The target was the DNA repair protein RadC from Lentisphaera, possibly a single domain of it.

Target sequence: MIEFETLNVEQGVRYTNDNLDLYKTILVSFYEDYKDAFIKLTQLSNNDLESCHILAHSLKGTTAIIGSEQLPPLFYAIETAAKENSTELATCIEAVKEPFSAMINELKAKGFSE

Starting antibody Fv, with each chain numbered sequentially: VH: QVQLQQSGAELVKPGASVKLSCKASGYDFFIPRFYWVKQRPGQGLEWIGEIHQLFDDTNFNEKFKSKATLTVDKSSSTAYMQLSSLTSEDSAVYYCTRGYVLQYWGQGTLVTVSA VL: DIQMTQSPASLSVSVGETVTITCRASENIKDFLAWYQQKQGKSPQLLVYAASSLADGVPSRFSGSGSGTQYSLKINSLQSEDFGSYYCQHKSSKSLTFGGGTKLEIK

Here is the predicted structure of the unmutated complex.
Amino acid sequence: MIEFETLNVEQGVRYTNDNLDLYKTILVSFYEDYKDAFIKLTQLSNNDLESCHILAHSLKGTTAIIGSEQLPPLFYAIETAAKENSTELATCIEAVKEPFSAMINELKAKGFSE
Amino acid sequence: QVQLQQSGAELVKPGASVKLSCKASGYDFFIPRFYWVKQRPGQGLEWIGEIHQLFDDTNFNEKFKSKATLTVDKSSSTAYMQLSSLTSEDSAVYYCTRGYVLQYWGQGTLVTVSA
Amino acid sequence: DIQMTQSPASLSVSVGETVTITCRASENIKDFLAWYQQKQGKSPQLLVYAASSLADGVPSRFSGSGSGTQYSLKINSLQSEDFGSYYCQHKSSKSLTFGGGTKLEIK
Repeated sequence: MIEFETLNVEQGVRYTNDNLDLYKTILVSFYEDYKDAFIKLTQLSNNDLESCHILAHSLKGTTAIIGSEQLPPLFYAIETAAKENSTELATCIEAVKEPFSAMINELKAKGFSE
Repeated sequence: QVQLQQSGAELVKPGASVKLSCKASGYDFFIPRFYWVKQRPGQGLEWIGEIHQLFDDTNFNEKFKSKATLTVDKSSSTAYMQLSSLTSEDSAVYYCTRGYVLQYWGQGTLVTVSA
Repeated sequence: DIQMTQSPASLSVSVGETVTITCRASENIKDFLAWYQQKQGKSPQLLVYAASSLADGVPSRFSGSGSGTQYSLKINSLQSEDFGSYYCQHKSSKSLTFGGGTKLEIK
């Protein structure tokens, strides 16, 4: 059975109606689609606030579904700060850097990269 | 449920360009990429390239890198593929597809390149 | 780039027969392989993902198997609606590759 430090696998598998093969497929897809998301989020925060808001919203949802407990509230803070054009946006983005990187690195280390 | 609606058939002359569209509706935040696939009459499926709706980055089959240009309008969730310098070899059905296992397919757009 | 070699290119078979289609990858693809059915004039439809997992709504007479570089799609007790073309597919971070296809025709 697969185990993660950064993901609650039981919670993530529930979203697939207990289909572990589908869950693993989703993890690979998440890695491929979002591995560079922190860099992109930082760039958008400086250049395109609406897109920054949309990306943060998507990351909040996708990280929750794959079983992250730590990341969704952090992306919610970014989403809110981007929507409100808050001076706290850069701080919120910096707060997600280390936990997001840890999850991406764990996905790669456990063979979910392509 | 995700649905993909592609633009209508095109009849074009050699040397021209054409711009095809693919509009996504429905919600699935797992699937940010649009993929484009070519199928000539009686032939197999051939990947052209893909574009990330949120990042705008692209990845291409080298065969099509100079033929196809991919763009996306994220506010309308619509992807575009422009095919340039058309020849008879470009006559085909072009599909857009999405999903973590490419489970969602548009209906296809027929492009006919005829003198 | 990963190449996908699919065989046979075509088959002429009768309703009720069992059919096996194979797909060979140029390197280990770790079960990240899908099978699609395309009926004449229609878009491809997903049958199998992750080598052996049936997509929703796909009849149980379809099954996928294999590992490493060798994969198969099996159709037990072929039905008239199963005629058409079949494609294997693999996606990596660098490329997306379809097999050459198998046209399944009624004898």

All structures were predicted, and every binding outcome was computed from them rather than measured.

## Variant 1: CDR-H1

Heavy-chain Phe29His and Pro32Tyr were introduced together. Phe29 had formed a backbone hydrogen bond to target Tyr34 and rested against Ile65, while Pro32 lay against target Asp33 and Tyr34. The pair was expected to lower affinity sharply and was discarded. No reliable binding pose emerged, so neither mutation could be blamed individually.

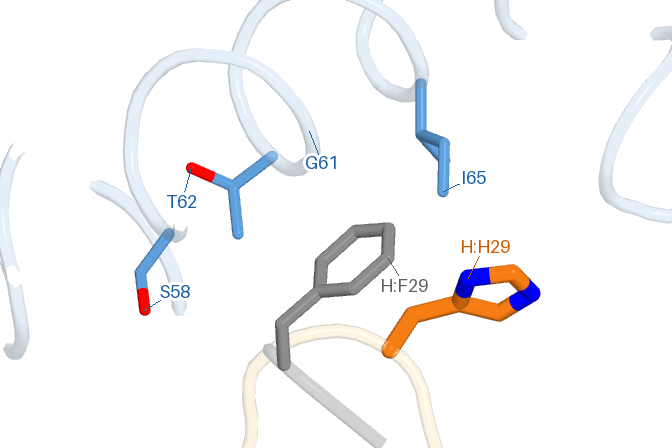
Heavy-chain Phe29His overlaid on the earlier pose, with the old side chain gray, the new orange, and target Ser58, Gly61, Thr62 and Ile65 blue. The close-ups each come from a single predicted structure, whose polar contacts are dashed; the description keeps to bonds found in a majority of the models.

## Variant 2: CDR-L3

Light-chain Ser92Arg replaced a serine that grazed target Glu114. Given this mutation, binding was expected to be essentially unaltered, and the starting design remained the baseline. Arginine likewise only brushed Glu114, suggesting that opposite charges offered little without a steady salt bridge.

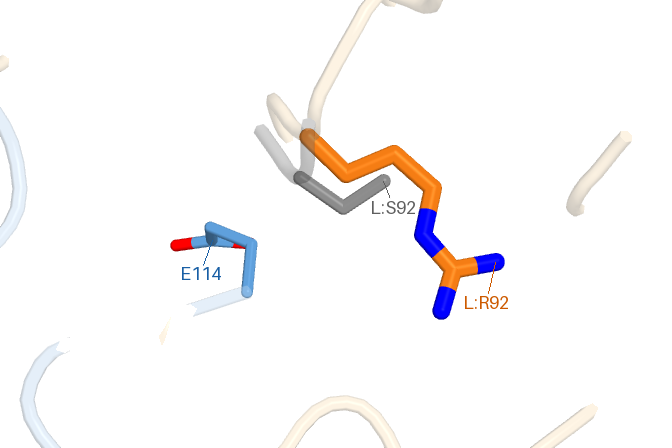
Light-chain Ser92Arg beside target Glu114.

## Variant 3: CDR-H1

Heavy-chain Ile31Lys altered a residue with no stable target contact. Against the baseline, it was predicted to make a far better binder, and it was carried forward. Lys31 hydrogen-bonded to target Ser29 and formed a salt bridge with Asp33. Neighboring heavy-chain Phe30 exchanged target Ile26 for Ser58 and Gly61 and gained a backbone hydrogen bond to Tyr34. The benefit may have come from placing a polar residue beside a polar surface, more than from the charge itself.

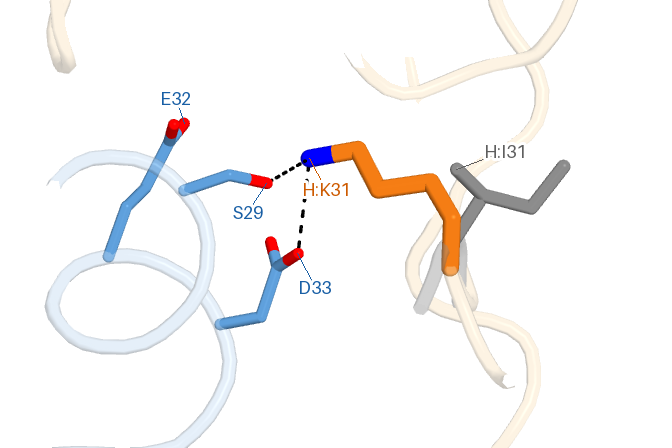
Heavy-chain Ile31Lys with target Ser29, Glu32 and Asp33.

## Variant 4: CDR-H1

Heavy-chain Phe30Pro was combined with Lys31Ser. Phe30 had contacted target Tyr34, Ser58, Gly61, Thr62 and Ile65, and Lys31 had engaged target Ser29 and Asp33. In this variant, modelled binding was about as strong as in the baseline, which was retained. Pro30 rested on target Thr62, and Ser31 scarcely reached target Asp33. These thinner contacts did not explain the tolerance, although they suggested that the lysine's salt bridge was dispensable.

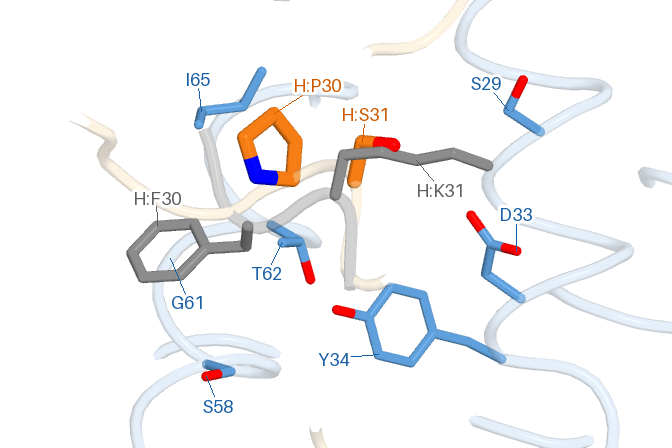
Heavy-chain Phe30Pro and Lys31Ser with target residues including Ser29, Asp33, Thr62 and Ile65.

## Variant 5: CDR-H2

Heavy-chain Phe55Ser removed a ring seated against target Ala37, Lys40 and Leu55. The prediction was for greatly reduced binding, and phenylalanine was kept. Serine made only glancing contact with Lys40. A small hydroxyl side chain probably could not cover the nonpolar patch formed by alanine, leucine and the lysine's hydrocarbon stem.

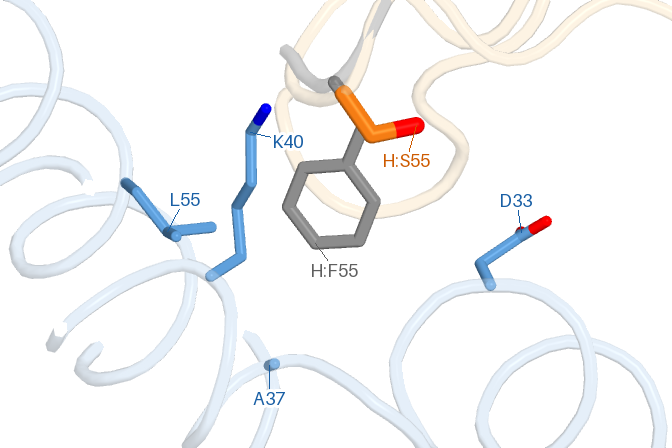
Heavy-chain Phe55Ser with target Asp33, Ala37, Lys40 and Leu55.

## Variant 6: CDR-H1

Heavy-chain Pro32Lys replaced the proline lying against target Asp33 and Tyr34. It was expected to lower affinity and was not adopted. Lys32 made a backbone hydrogen bond to Asp33 but lost the packing, and heavy-chain Phe30 lost its contacts with target Tyr34, Ser58 and Gly61. Proline's rigid ring may have both fitted the surface and shaped the loop.

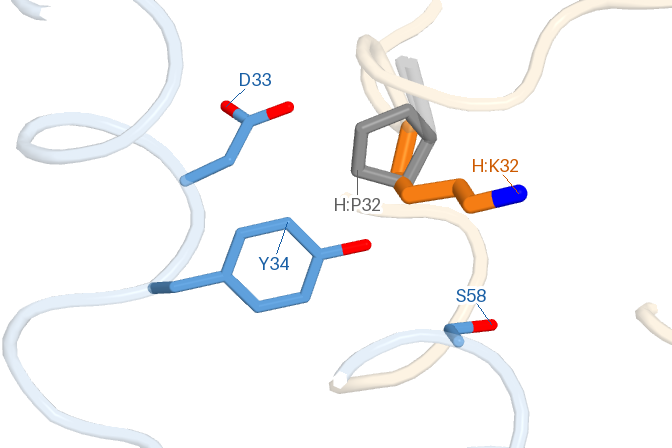
Heavy-chain Pro32Lys with target Asp33, Tyr34 and Ser58.

## Variant 7: CDR-H2

Heavy-chain Asp56Gly changed a residue without a consistent target partner. Given this mutation, diminished binding was expected, and the baseline stood. Glycine made no steady contact either, but adjacent heavy-chain Phe55 lost its packing against target Ala37. Added backbone flexibility may have loosened the loop that positioned the ring.

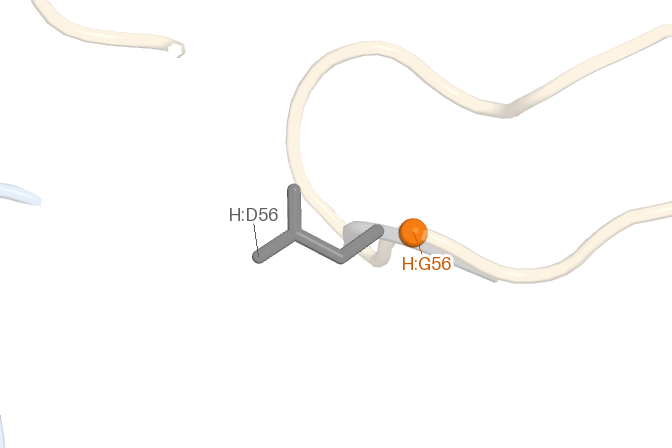
Heavy-chain Asp56Gly, with no target residue near enough to be drawn.

## Variant 8: CDR-H1

Heavy-chain Pro32Arg exchanged the proline contacting target Asp33 and Tyr34 for a long, basic residue. Relative to the baseline, it was predicted to give a far poorer binder and was dropped. Arg32 hydrogen-bonded to target Ser58 instead, and heavy-chain Lys31 lost its hydrogen bond to target Ser29. As with Pro32Lys, a new polar contact apparently could not replace proline's compact fit.

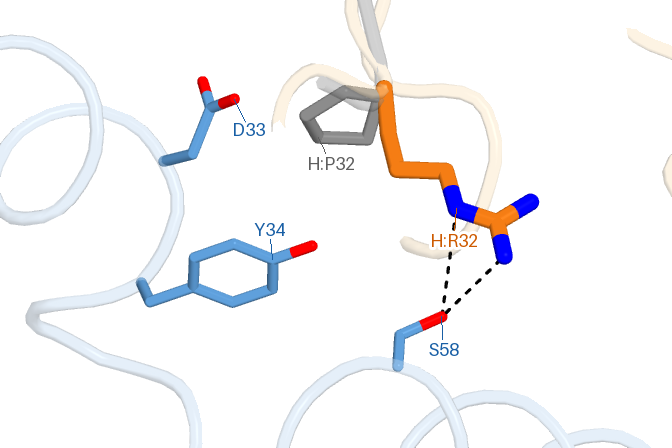
Heavy-chain Pro32Arg with target Asp33, Tyr34 and Ser58.

## Variant 9: CDR-H1

Heavy-chain Lys31Gln neutralized the side chain bonded to target Ser29 and Asp33. In this variant, predicted binding roughly matched the baseline, and lysine stayed. Glutamine only skimmed those residues. Together with the serine-containing variant, this suggested that position 31 benefited from polarity, or simply from losing isoleucine, without requiring a salt bridge.

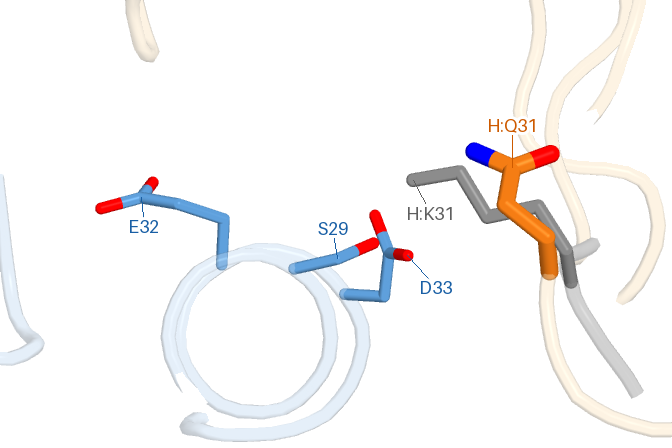
Heavy-chain Lys31Gln with target Ser29, Glu32 and Asp33.

## Variant 10: CDR-H1 and CDR-H3

Heavy-chain Phe30Tyr and Tyr100Leu were examined together. Phe30 had contacted target Tyr34 and the helix face from Ser58 to Ile65, while Tyr100 lay on target Ile26 and Ser29. The prediction was for reduced binding, so neither was kept. Tyr30 met target Ile26 and Ile65 and made a backbone hydrogen bond to Ser29; Leu100 met target Thr25 and Ile26. Either the repositioned ring at 30 or the missing ring at 100 could have been responsible.

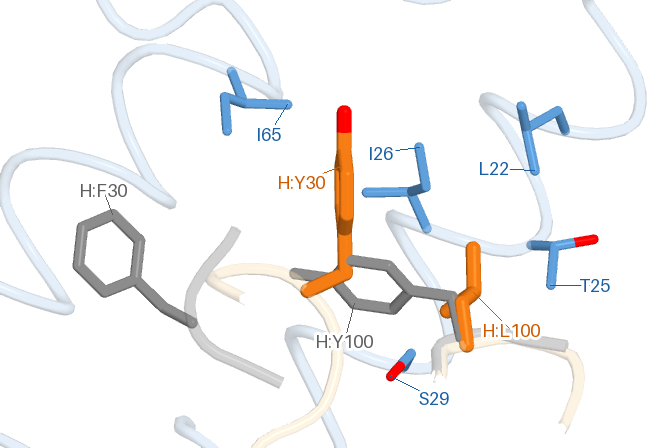
Heavy-chain Phe30Tyr and Tyr100Leu, the old binder overlaid on the new pose, with target Leu22, Thr25, Ile26, Ser29 and Ile65.

## Variant 11: CDR-H2

Heavy-chain Leu54Arg put a charge where leucine had leaned on target Tyr34. The mutation was expected to lower affinity substantially and was rejected. Arginine lay against target Ile54 instead, and heavy-chain Phe30 lost its backbone hydrogen bond to Tyr34. The target's aromatic ring was probably better served by a nonpolar neighbor.

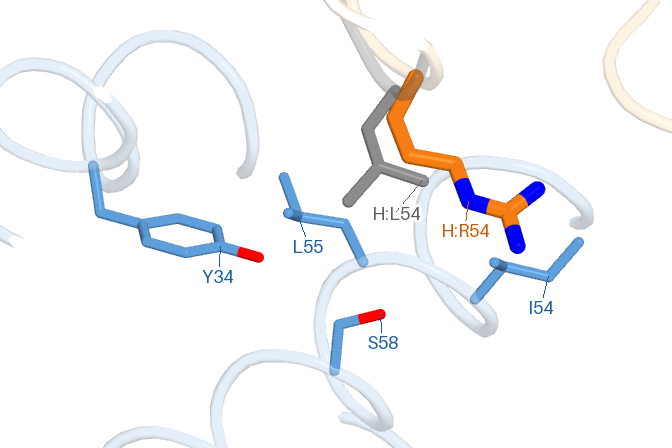
Heavy-chain Leu54Arg with target Tyr34, Ile54, Leu55 and Ser58.

## Variant 12: CDR-H1

Heavy-chain Lys31Tyr and Pro32Ile replaced residues that together engaged target Ser29, Asp33 and Tyr34. Given both mutations, severely diminished binding was expected, and the baseline was unchanged. The complex could not be modelled with confidence. Loss of proline was a plausible cause in view of earlier variants, but its effect was not separated from that of the new tyrosine.

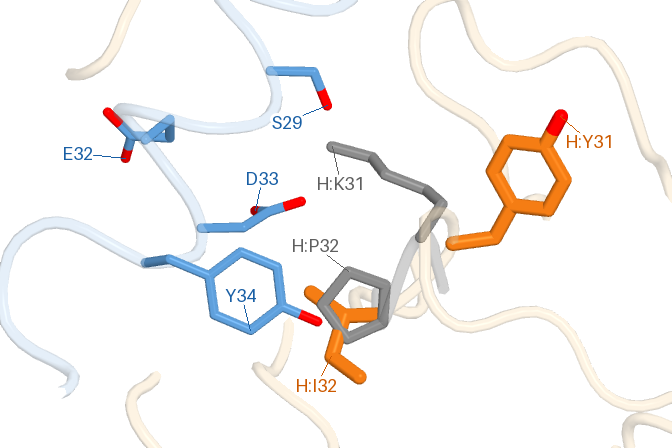
Heavy-chain Lys31Tyr and Pro32Ile with target Ser29, Glu32, Asp33 and Tyr34.

## Variant 13: CDR-H1

Heavy-chain Phe30Leu altered the residue that covered target Ser58, Gly61, Thr62 and Ile65 and made a backbone hydrogen bond to Tyr34. Against the baseline, it was predicted to leave a much poorer binder and was set aside. Leu30 touched target Ile26 and Ile65, while heavy-chain Phe29 took over the Tyr34 and Ser58 contacts. Salt bridges to target Glu32 and Lys40 also disappeared. Since proline had been tolerated here alongside Lys31Ser, this rearrangement seemed a likelier cause than loss of aromaticity alone.

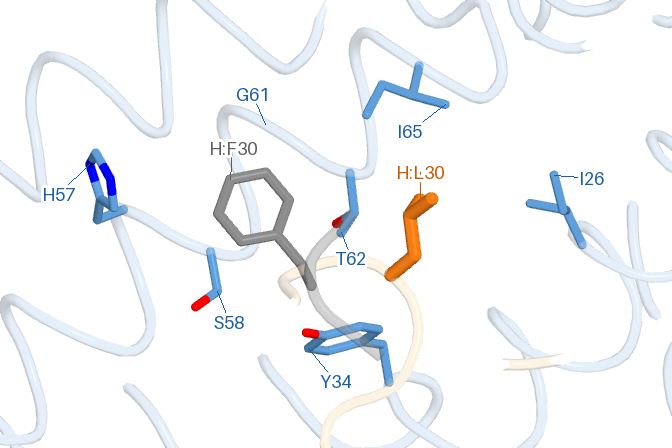
Heavy-chain Phe30Leu with target residues including Ile26, Tyr34, Ser58 and Ile65.

## Variant 14: CDR-H3

Heavy-chain Val101Ile enlarged a side chain in marginal contact with target Thr25. In this variant, predicted binding was stronger than in the baseline, and the mutation was carried forward with Ile31Lys. Isoleucine lightly touched target Leu22 as well as Thr25. Its extra carbon may have improved nonpolar packing, although such faint contacts explained little.

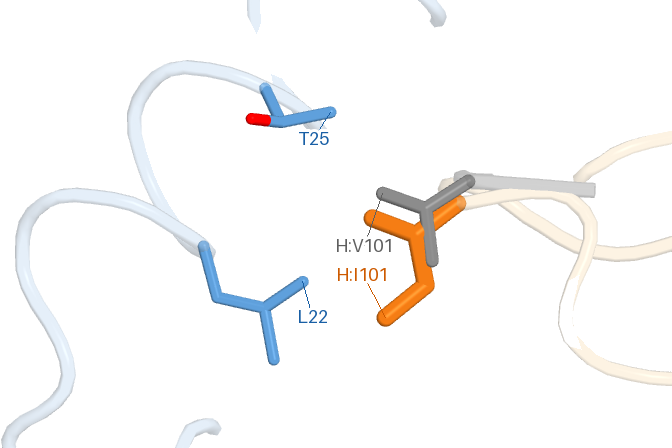
Heavy-chain Val101Ile with target Leu22 and Thr25.

## Variant 15: CDR-H1 and CDR-H2

Heavy-chain Phe30Leu was paired with Asp57Lys. In the new baseline, Phe30 contacted target Tyr34, Gly61, Thr62 and Ile65, and Asp57 formed a salt bridge with target Lys40. The prediction was for a large reduction in binding, and the pair was discarded. Leu30 retained only target Ile65, and Lys57 found no stable partner. Charge reversal near Lys40 was plausibly unfavorable, but Phe30Leu alone had already produced a large predicted loss.

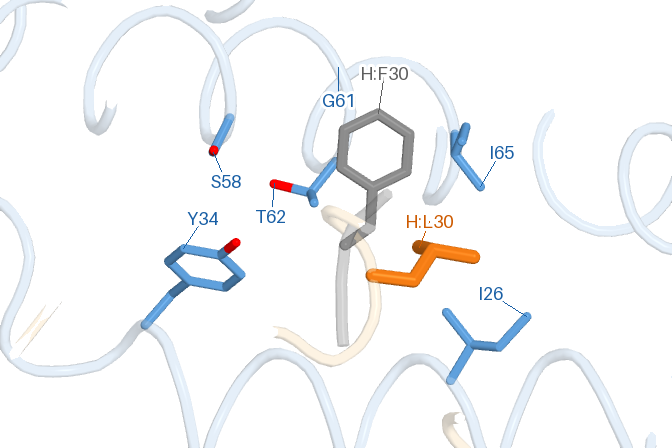
Heavy-chain Phe30Leu with target residues including Tyr34, Gly61, Thr62 and Ile65.

## Variant 16: CDR-H2 and CDR-L1

Heavy-chain Phe55Val accompanied light-chain Lys30Tyr. The phenylalanine had covered target Ala37, Lys40 and Leu55, whereas the light-chain lysine just reached target Glu114. The mutations were expected to lower affinity greatly and were not retained. Val55 touched only target Lys40, which lost its salt bridge to heavy-chain Asp57, and light-chain Tyr30 made no lasting contact. The resemblance to Phe55Ser pointed to the missing ring, without excluding a light-chain contribution.

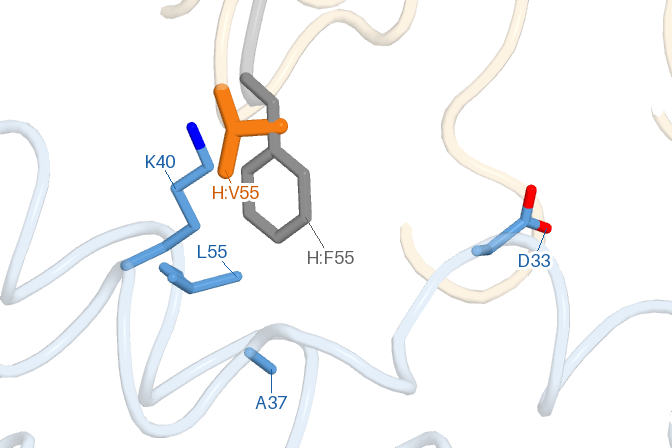
Heavy-chain Phe55Val with target Asp33, Ala37, Lys40 and Leu55.

## Variant 17: CDR-H1 and CDR-H2

Heavy-chain Phe29Asn was combined with Asp57Glu. Phe29 had no steady target contact in this baseline, and Asp57 was paired with target Lys40. Given these mutations, improved binding was expected, and both entered the baseline. Asn29 brushed target Tyr34 and Ser58, while Glu57 preserved the salt bridge. Removing an underused hydrophobic ring or lengthening the acidic side chain could have helped, but neither was tested alone.

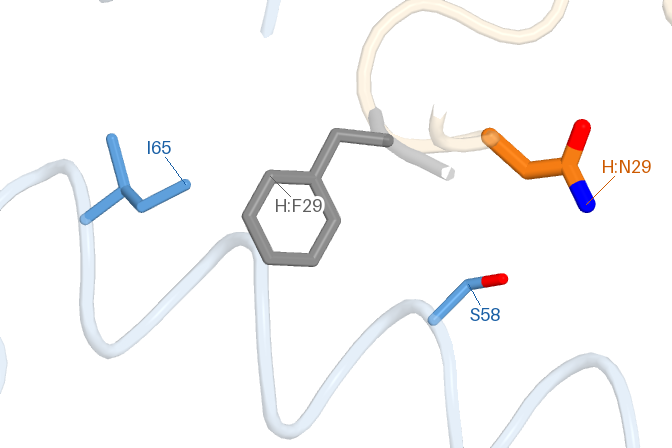
Heavy-chain Phe29Asn with target Ser58 and Ile65.

## Variant 18: CDR-H1 and CDR-L1

Heavy-chain Pro32Ser was introduced with light-chain Phe32His. The proline had rested on target Asp33 and Tyr34, and the phenylalanine on target Val28. Against the baseline, the pair was predicted to make a far poorer binder and was rejected. Serine barely reached the proline's partners, and histidine held no steady contact. Lost packing in either chain could have accounted for the decline.

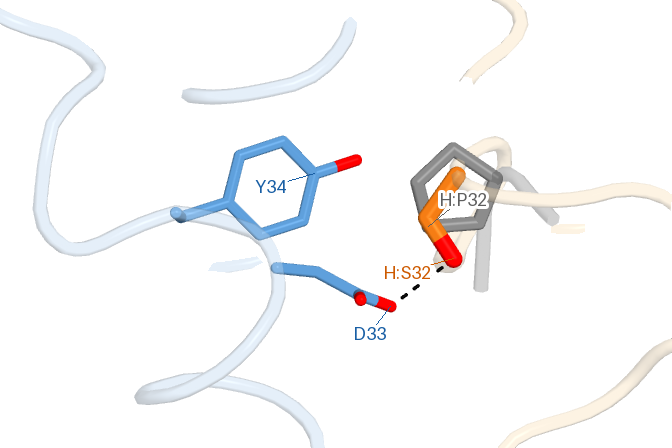
Heavy-chain Pro32Ser with target Asp33 and Tyr34.

## The resulting design

The best design was variant 17, which carried heavy-chain Phe29Asn, Ile31Lys, Asp57Glu and Val101Ile. It was predicted to bind far better than the starting design, and its interface was modelled with confidence.

Final sequence: VH: QVQLQQSGAELVKPGASVKLSCKASGYDNFKPRFYWVKQRPGQGLEWIGEIHQLFDETNFNEKFKSKATLTVDKSSSTAYMQLSSLTSEDSAVYYCTRGYILQYWGQGTLVTVSA VL: DIQMTQSPASLSVSVGETVTITCRASENIKDFLAWYQQKQGKSPQLLVYAASSLADGVPSRFSGSGSGTQYSLKINSLQSEDFGSYYCQHKSSKSLTFGGGTKLEIK

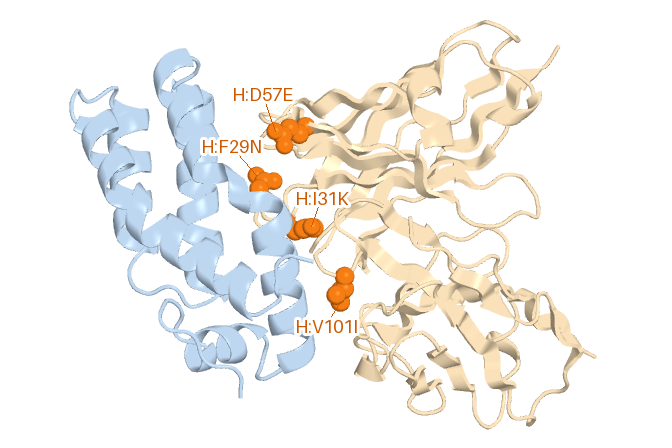
The whole final complex, with the target pale blue, the binder pale orange, and side chains differing from the start as orange spheres.

The predictions favored close nonpolar packing by the heavy chain: proline at 32 against target Asp33 and Tyr34, leucine at 54 against Tyr34, and phenylalanine at 55 over Ala37, Lys40 and Leu55. Phenylalanine was the best-supported choice at heavy-chain 30, facing target Gly61, Thr62 and Ile65, although proline was tolerated in one pairing. Isoleucine was preferred to valine at heavy-chain 101, near target Leu22.

Around this core, they favored a polar residue at heavy-chain 31 and, as a pair, asparagine at 29 and glutamate at 57, the latter facing target Lys40. In the final model, heavy-chain Arg33 and light-chain Lys91 also formed salt bridges with target Glu32, heavy-chain Tyr100 covered target Ile26, and light-chain Phe32 covered target Val28, though none was mutated alone.

The predictions disfavored replacing heavy-chain Pro32, shrinking Phe55, or introducing leucine at 30, arginine at 54 or glycine at 56 of that chain. New polar contacts did not make up for disturbed packing around target Tyr34.